The target is the PilT protein domain protein from bacteria.

Target sequence: MKKQVIVDTGVLVAILNKNDRYHDWAVQQFADIEPPLLTCEAVISESSFLLRDYQRASVLFKWLKIGVVSLPFRLQNEIQPLHALLEKYANVPMSLADGCLVRLAENYPQSSVFTLDSDFQVYRKNVNQLIPLIFPEQGQK

Starting binder sequence: ESERERERKRKIRLKAHKAMVKMQKQFQEKMKRKAEEGDDVSDDEAEEEFQEMLREMLKIVDELEANL

Structure prediction before any mutation:
Amino acid sequence: MKKQVIVDTGVLVAILNKNDRYHDWAVQQFADIEPPLLTCEAVISESSFLLRDYQRASVLFKWLKIGVVSLPFRLQNEIQPLHALLEKYANVPMSLADGCLVRLAENYPQSSVFTLDSDFQVYRKNVNQLIPLIFPEQGQK
Amino acid sequence: ESERERERKRKIRLKAHKAMVKMQKQFQEKMKRKAEEGDDVSDDEAEEEFQEMLREMLKIVDELEANL
């Protein structure tokens, strides 16, 4: 099982939405991950809005409560490096959630980012290092 | 927190995770089997079954949490 996996909004939504194009893929990857999955409040806010219904949001919040998902990120302690990332990637553009996840990847050197967002192929950690990704490959069989 | 308590919490969250994975795979297999049998499952019917799965997940997590 993979350890120290950071999870993005699109993946959380995909796991909890049977009609998502990547639902089956996301569940398959999720099965090989050792909890807790790591994320930030910005991702939880985006996910709860996109899930749109009480039942899906309730599952997400129960996972936070029992520790399947955890929030080892405090935005107020990250303001200066986060602002620098947002400036660096203004042209992408980098969202607040994406910036927070890059900061998590920098704070957890053994981590990988579980995402459906191809922008993570552009982002770098620690100035110029590739971010290890769990990401669907084009043309998978 | 003692080391024993941390290990107990780790085991419970792993159980919750494995239960969720198992239920998702069972749902996917059921939908695949209905399609192979030519059963015209509407999107609304499939959604209701998915929602029932989510309700059962909430019950399982509540039971595991009560054992913390």

All structures and outcomes here are computed predictions, and no binding was measured.

## Candidate 1: E65S

Binder E65, in helix 2, forms a salt bridge with target K65. With E65S, the binder is predicted to bind more readily. The serine only grazes target K65 and I66, so the contacts do not explain the gain. This candidate becomes the incumbent, the best design so far.

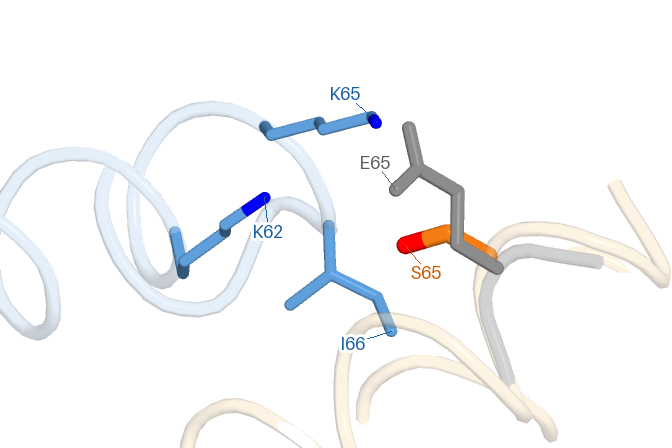
E65S near target K62, K65 and I66, with the old side chain gray, the new one orange and target residues blue. Dashes in these pictures mark polar contacts in a single prediction; the description keeps to bonds found in a majority of the models.

## Candidate 2: H17W and K25W

In binder helix 1, H17 hydrogen-bonds to the backbone of target F30 and I33 and rests against F30 and P35, while K25 skims A31. The double variant is expected to bind less tightly than the incumbent. W17 keeps the hydrogen bonds and reaches target L37 and V68, and W25 remains peripheral. The added bulk may shift the helix, but neither edit can be blamed alone. Both are dropped.

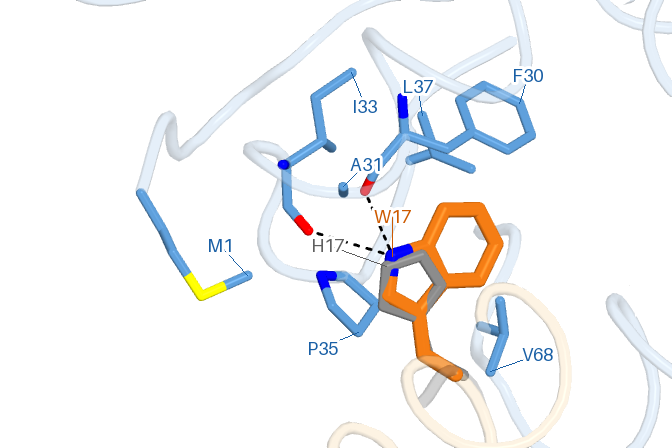
H17W among target F30, I33, P35, L37 and V68.

## Candidate 3: Q51L

Binder Q51, in helix 2, hydrogen-bonds to target D53 and lies against Q55. Under Q51L, the modelled interface becomes weaker. Leucine keeps the Q55 contact but cannot form the hydrogen bond. Farther away, binder D43 loses its links to target K18 and N19, so the cost may come from a wider shift. Q51 stays.

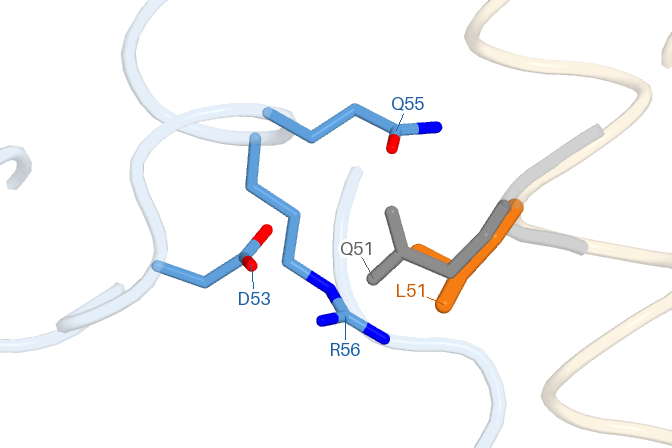
Q51L beside target D53, Q55 and R56.

## Candidate 4: Q24L and M57W

Binder Q24, in helix 1, touches target V27 and hydrogen-bonds to the I15 backbone. Binder M57, in helix 2, only brushes target V59. After both edits, the interface is predicted to be more stable. L24 keeps only the V27 contact, while W57 spreads across target V59, K62, W63 and I66. Covering this largely hydrophobic patch plausibly helps, though the edits are not tested apart. Both join E65S in the new incumbent.

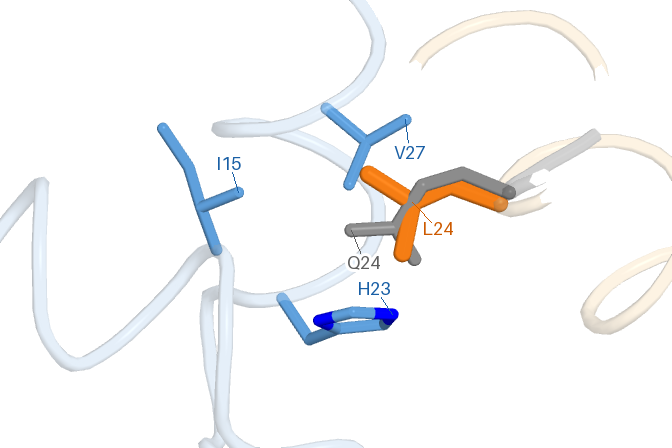
Q24L near target I15, H23 and V27.

## Candidate 5: L14M and K25N

Binder L14 leans on target P35, and binder K25 grazes V27 and A31. The predicted result is essentially unchanged binding. M14 adds contact with target E34, while N25 just skims V27. Both positions probably lie too near the rim to matter much, and the incumbent stands.

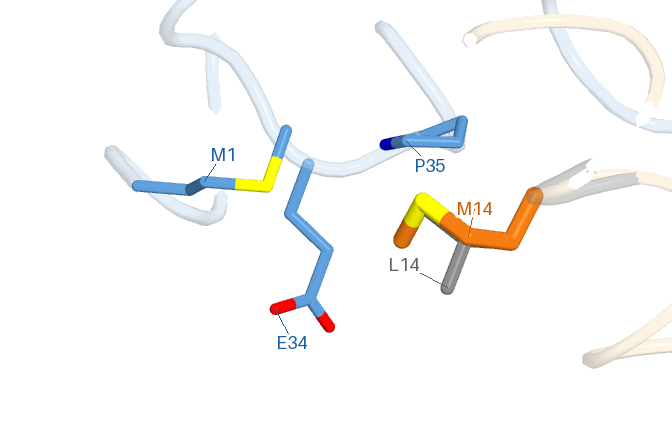
L14M beside target M1, E34 and P35.

## Candidate 6: F50Q and D62S

In binder helix 2, F50 nestles among target L16, K18, H23 and R56, and D62 forms a salt bridge with target K62. With these edits, the binder is predicted to bind less readily. Q50 hydrogen-bonds to R56 and the K18 backbone but leaves L16 and H23. S62 gives up the salt bridge, and binder D43 again loses K18 and N19. The new hydrogen bonds may be poor compensation for the buried ring, although D62S could also contribute. Neither edit is kept.

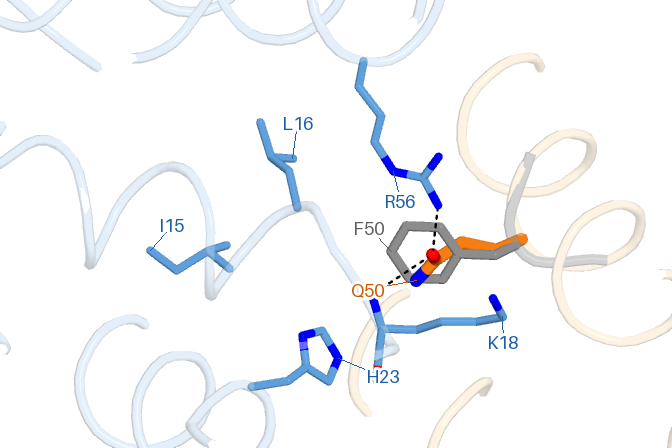
F50Q among target L16, K18, H23 and R56.

## Candidate 7: R13Q and W57F

Binder R13, in helix 1, touches target G67, and binder W57 covers V59, K62, W63 and I66. This variant should, by prediction, bind about as well as the incumbent. Q13 adds a hydrogen bond to the target I66 backbone, while F57 retains only V59 and W63. A smaller ring may suffice, unless the edits offset each other. The incumbent remains.

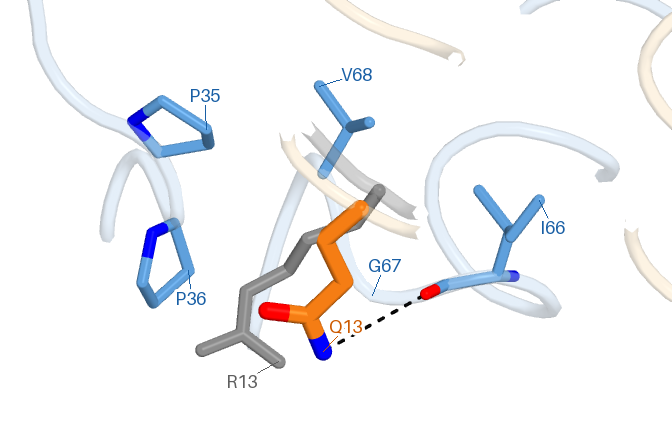
R13Q near target P35, I66 and G67.

## Candidate 8: A46L and V61E

In binder helix 2, A46 touches target K18, and V61 meets K62 and I66. Under these edits, the modelled interface becomes neither stronger nor weaker. Both new residues keep those partners, and E61 adds a salt bridge to K62. An exposed ion pair often gains little because water already solvates both charges, which may apply here. The edits are set aside.

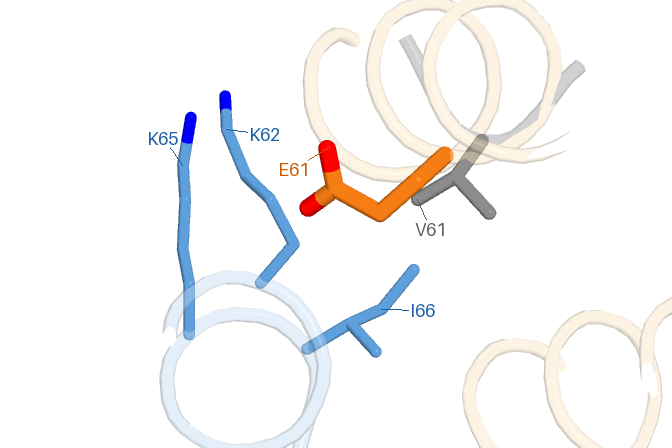
V61E beside target K62, K65 and I66.

## Candidate 9: R13M

Binder R13 contacts the target loop at G67. After R13M, the interface is predicted to be about as stable as before. Methionine reaches target P35, I66 and V68 as well, suggesting that neither positive charge nor wider coverage matters much here. R13 stays.

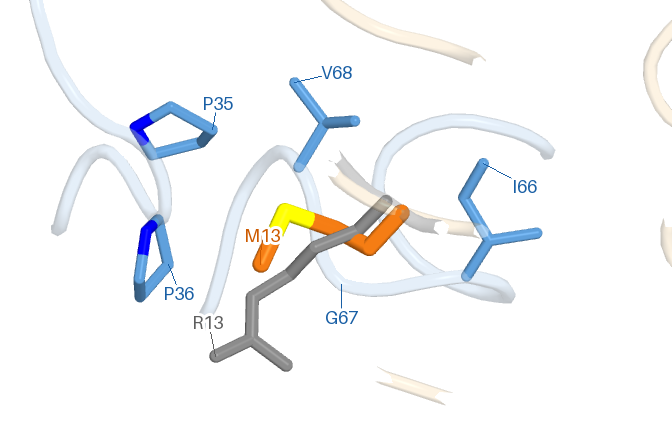
R13M among target P35, I66, G67 and V68.

## Candidate 10: H17F and F50E

Binder H17 hydrogen-bonds to the backbone of target F30 and I33, and binder F50 sits among L16, K18, H23 and R56. The predicted result is far poorer binding. F17 keeps nonpolar contacts but cannot make those hydrogen bonds. E50 bonds to the K18 backbone and pairs with R56, yet abandons L16 and H23. Binder D43 and E47 lose their salt bridges to K18, and E47 lies near the like-charged target D53. Disrupting both sites probably explains the large loss, though their shares are unknown. Both edits are dropped.

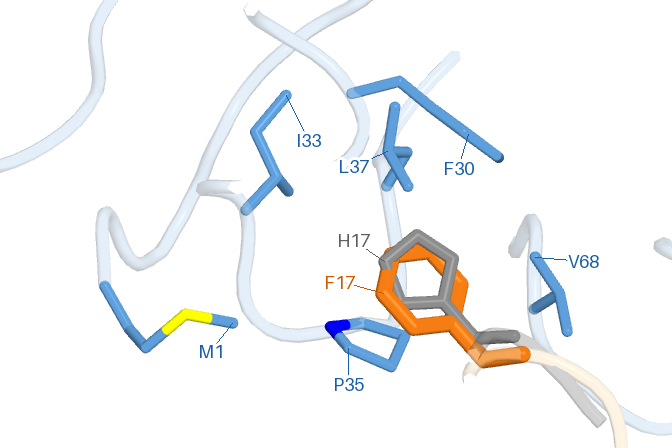
H17F near target F30, I33, P35 and V68.

## Candidate 11: M20G

Binder M20, in helix 1, rests against target W63. With M20G, the binder is predicted to bind much as before. Glycine makes no lasting target contact, so the methionine appears dispensable, perhaps because binder W57 also covers W63. The incumbent is unchanged.

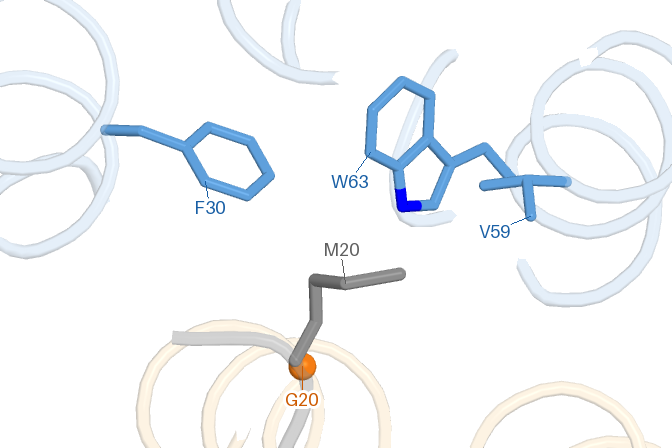
M20G near target F30, V59 and W63.

## Candidate 12: L58D

Binder L58, in helix 2, lies against target S58, V59 and K62. The L58D variant is expected to bind about as tightly as the incumbent. Aspartate loses V59 but hydrogen-bonds to S58 and forms a salt bridge with K62. These polar neighbors may let it make up for the lost packing. L58 is retained.

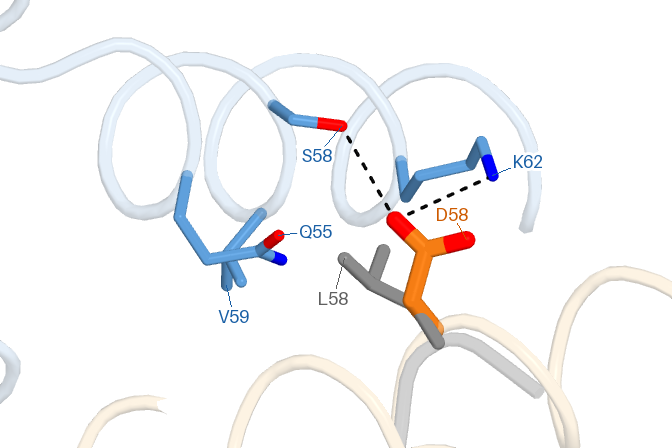
L58D beside target S58, V59 and K62.

## Candidate 13: R13W

The incumbent's R13 touches only target G67. Under R13W, the computed interface becomes neither stronger nor weaker. Tryptophan spans target P35, P36, I66, G67 and V68, but as with methionine, the wider contact appears to add little. The edit is not adopted.

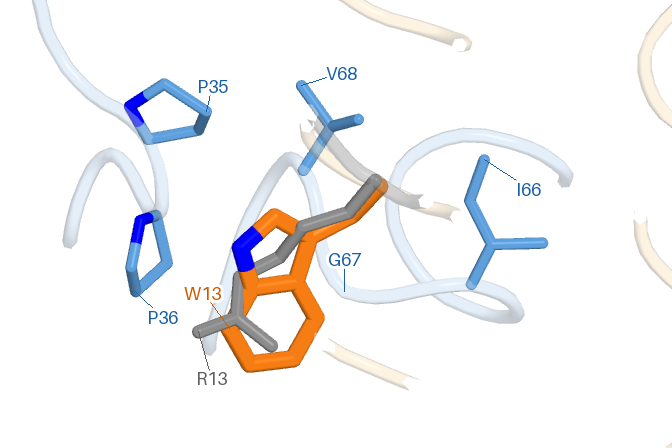
W13 from R13W among target P35, P36, I66, G67 and V68.

## Candidate 14: L14F

Binder L14 has target P35 as its partner. After L14F, the modelled interface is about as stable as before. The ring finds no consistent target contact, implying that the P35 contact contributes little. L14 stays.

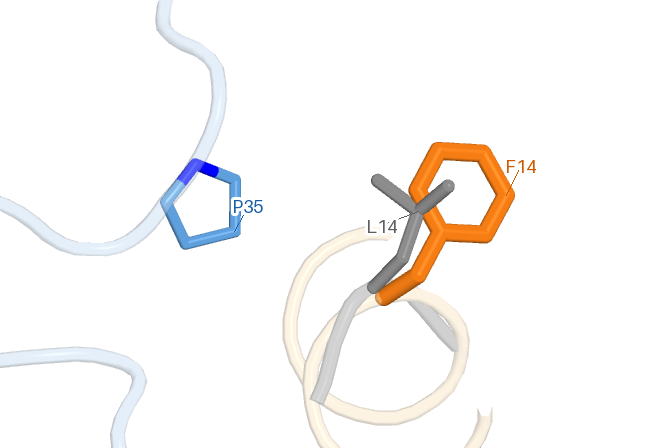
L14F near target P35.

## Candidate 15: F27W and Q51H

Binder F27, in helix 1, lies against target K18, while binder Q51 engages D53 and Q55. The prediction is that binding is essentially unaffected. W27 keeps K18, and H51 keeps both partners while adding a hydrogen bond to target R56. The substitutions probably just fill the same roles, and the incumbent stands.

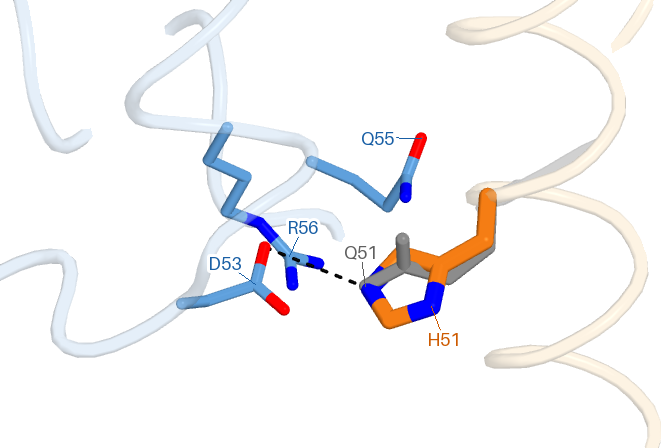
Q51H beside target D53, Q55 and R56.

## Candidate 16: Q28M and S65G

Binder Q28, in helix 1, hydrogen-bonds to target H23 and D24, and binder S65 grazes I66. With these edits, the binder is predicted to bind as before. M28 trades the hydrogen bonds for packing against target H23, D24 and V27, which may be an even exchange. G65 makes no persistent contact. Neither edit is carried forward.

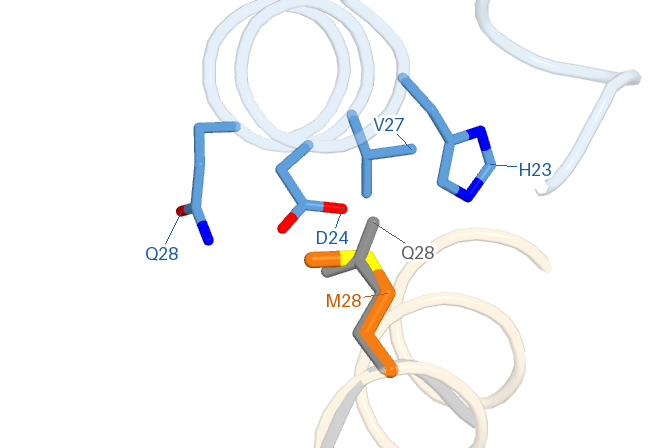
Q28M near target H23, D24 and V27.

## Candidate 17: Q28N and Q51F

Binder Q28 bonds to target H23 and D24, and binder Q51 bonds to D53. The double variant is expected to match the incumbent in binding. N28 preserves its hydrogen bonds, whereas F51 instead lies across target D53, Q55 and R56. The D53 hydrogen bond thus seems replaceable, perhaps by a ring that covers more than leucine does. The incumbent remains.

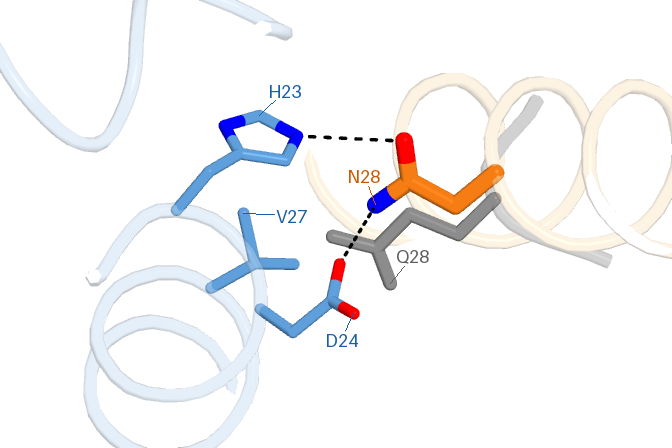
Q28N beside target H23, D24 and V27.

## Candidate 18: H17K and L58M

Binder H17 bonds to the backbone of target F30 and I33, and binder L58 contacts S58, V59 and K62. Under these edits, the predicted interface becomes neither stronger nor weaker. K17 preserves the backbone bonds and adds another to target A31, while M58 keeps leucine's partners. A flexible hydrogen-bond donor can apparently stand in for histidine. The edits are not kept.

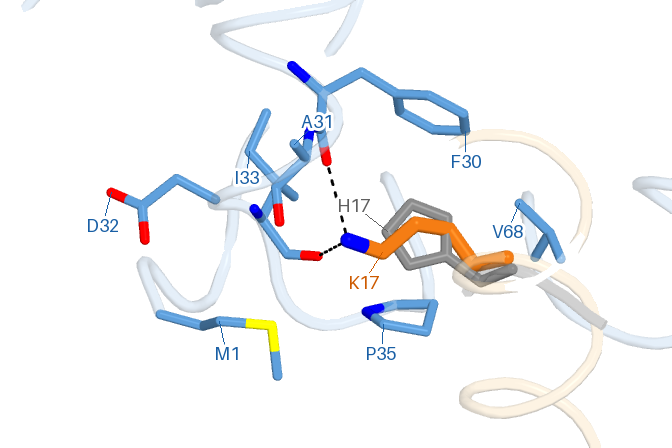
H17K near target F30, A31, I33 and P35.

## Candidate 19: L14K and K25G

Binder L14 touches target P35, and binder K25 skims V27 and A31. After both edits, the modelled interface is about as stable as before. Neither new residue holds a target contact, again suggesting that these positions are peripheral. The incumbent stands.

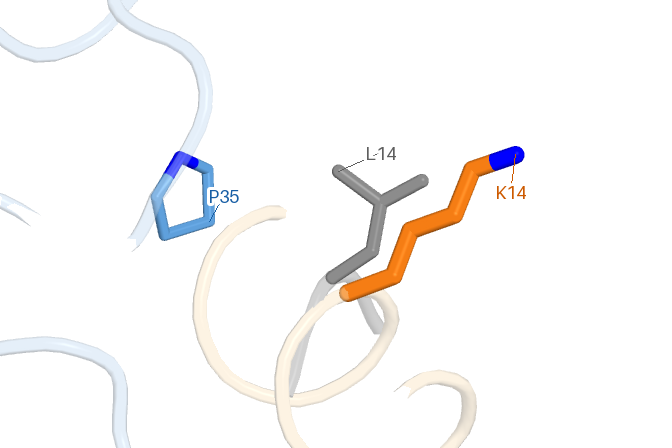
L14K near target P35.

## The best design and what the target wants

The best design is candidate 4, which carries Q24L, M57W and E65S and is predicted to bind better than the start.

Final binder sequence: ESERERERKRKIRLKAHKAMVKMLKQFQEKMKRKAEEGDDVSDDEAEEEFQEMLREWLKIVDELSANL

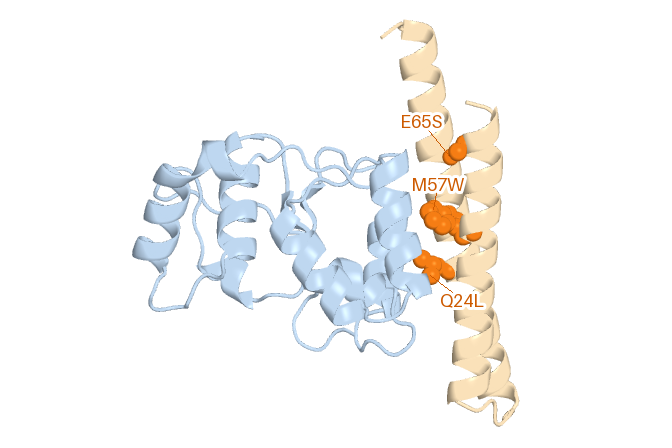
The final complex, with the target pale blue, the binder pale orange and side chains that differ from the start as orange spheres.

The predictions favor an aromatic ring at binder position 50, set among target L16, K18, H23 and R56, with acidic binder D43 and E47 engaging K18 nearby. At binder position 17, they favor histidine or lysine as a donor to the backbone of target F30 and I33. Both lessons rest on paired edits. They also favor an aromatic residue at binder 57 against target V59 and W63, alongside leucine at binder 24 against target V27, and serine over glutamate at binder 65.

Binder positions 13, 14, 20, 25, 28 and 58 tolerate varied side chains, and extra contacts there bring no predicted gain. Binder 51 accepts glutamine, histidine or phenylalanine in the combinations tried.

The predictions argue against leucine at binder 51, tryptophans at 17 and 25 together, and polar replacements for F50, above all glutamate combined with loss of the donor at 17.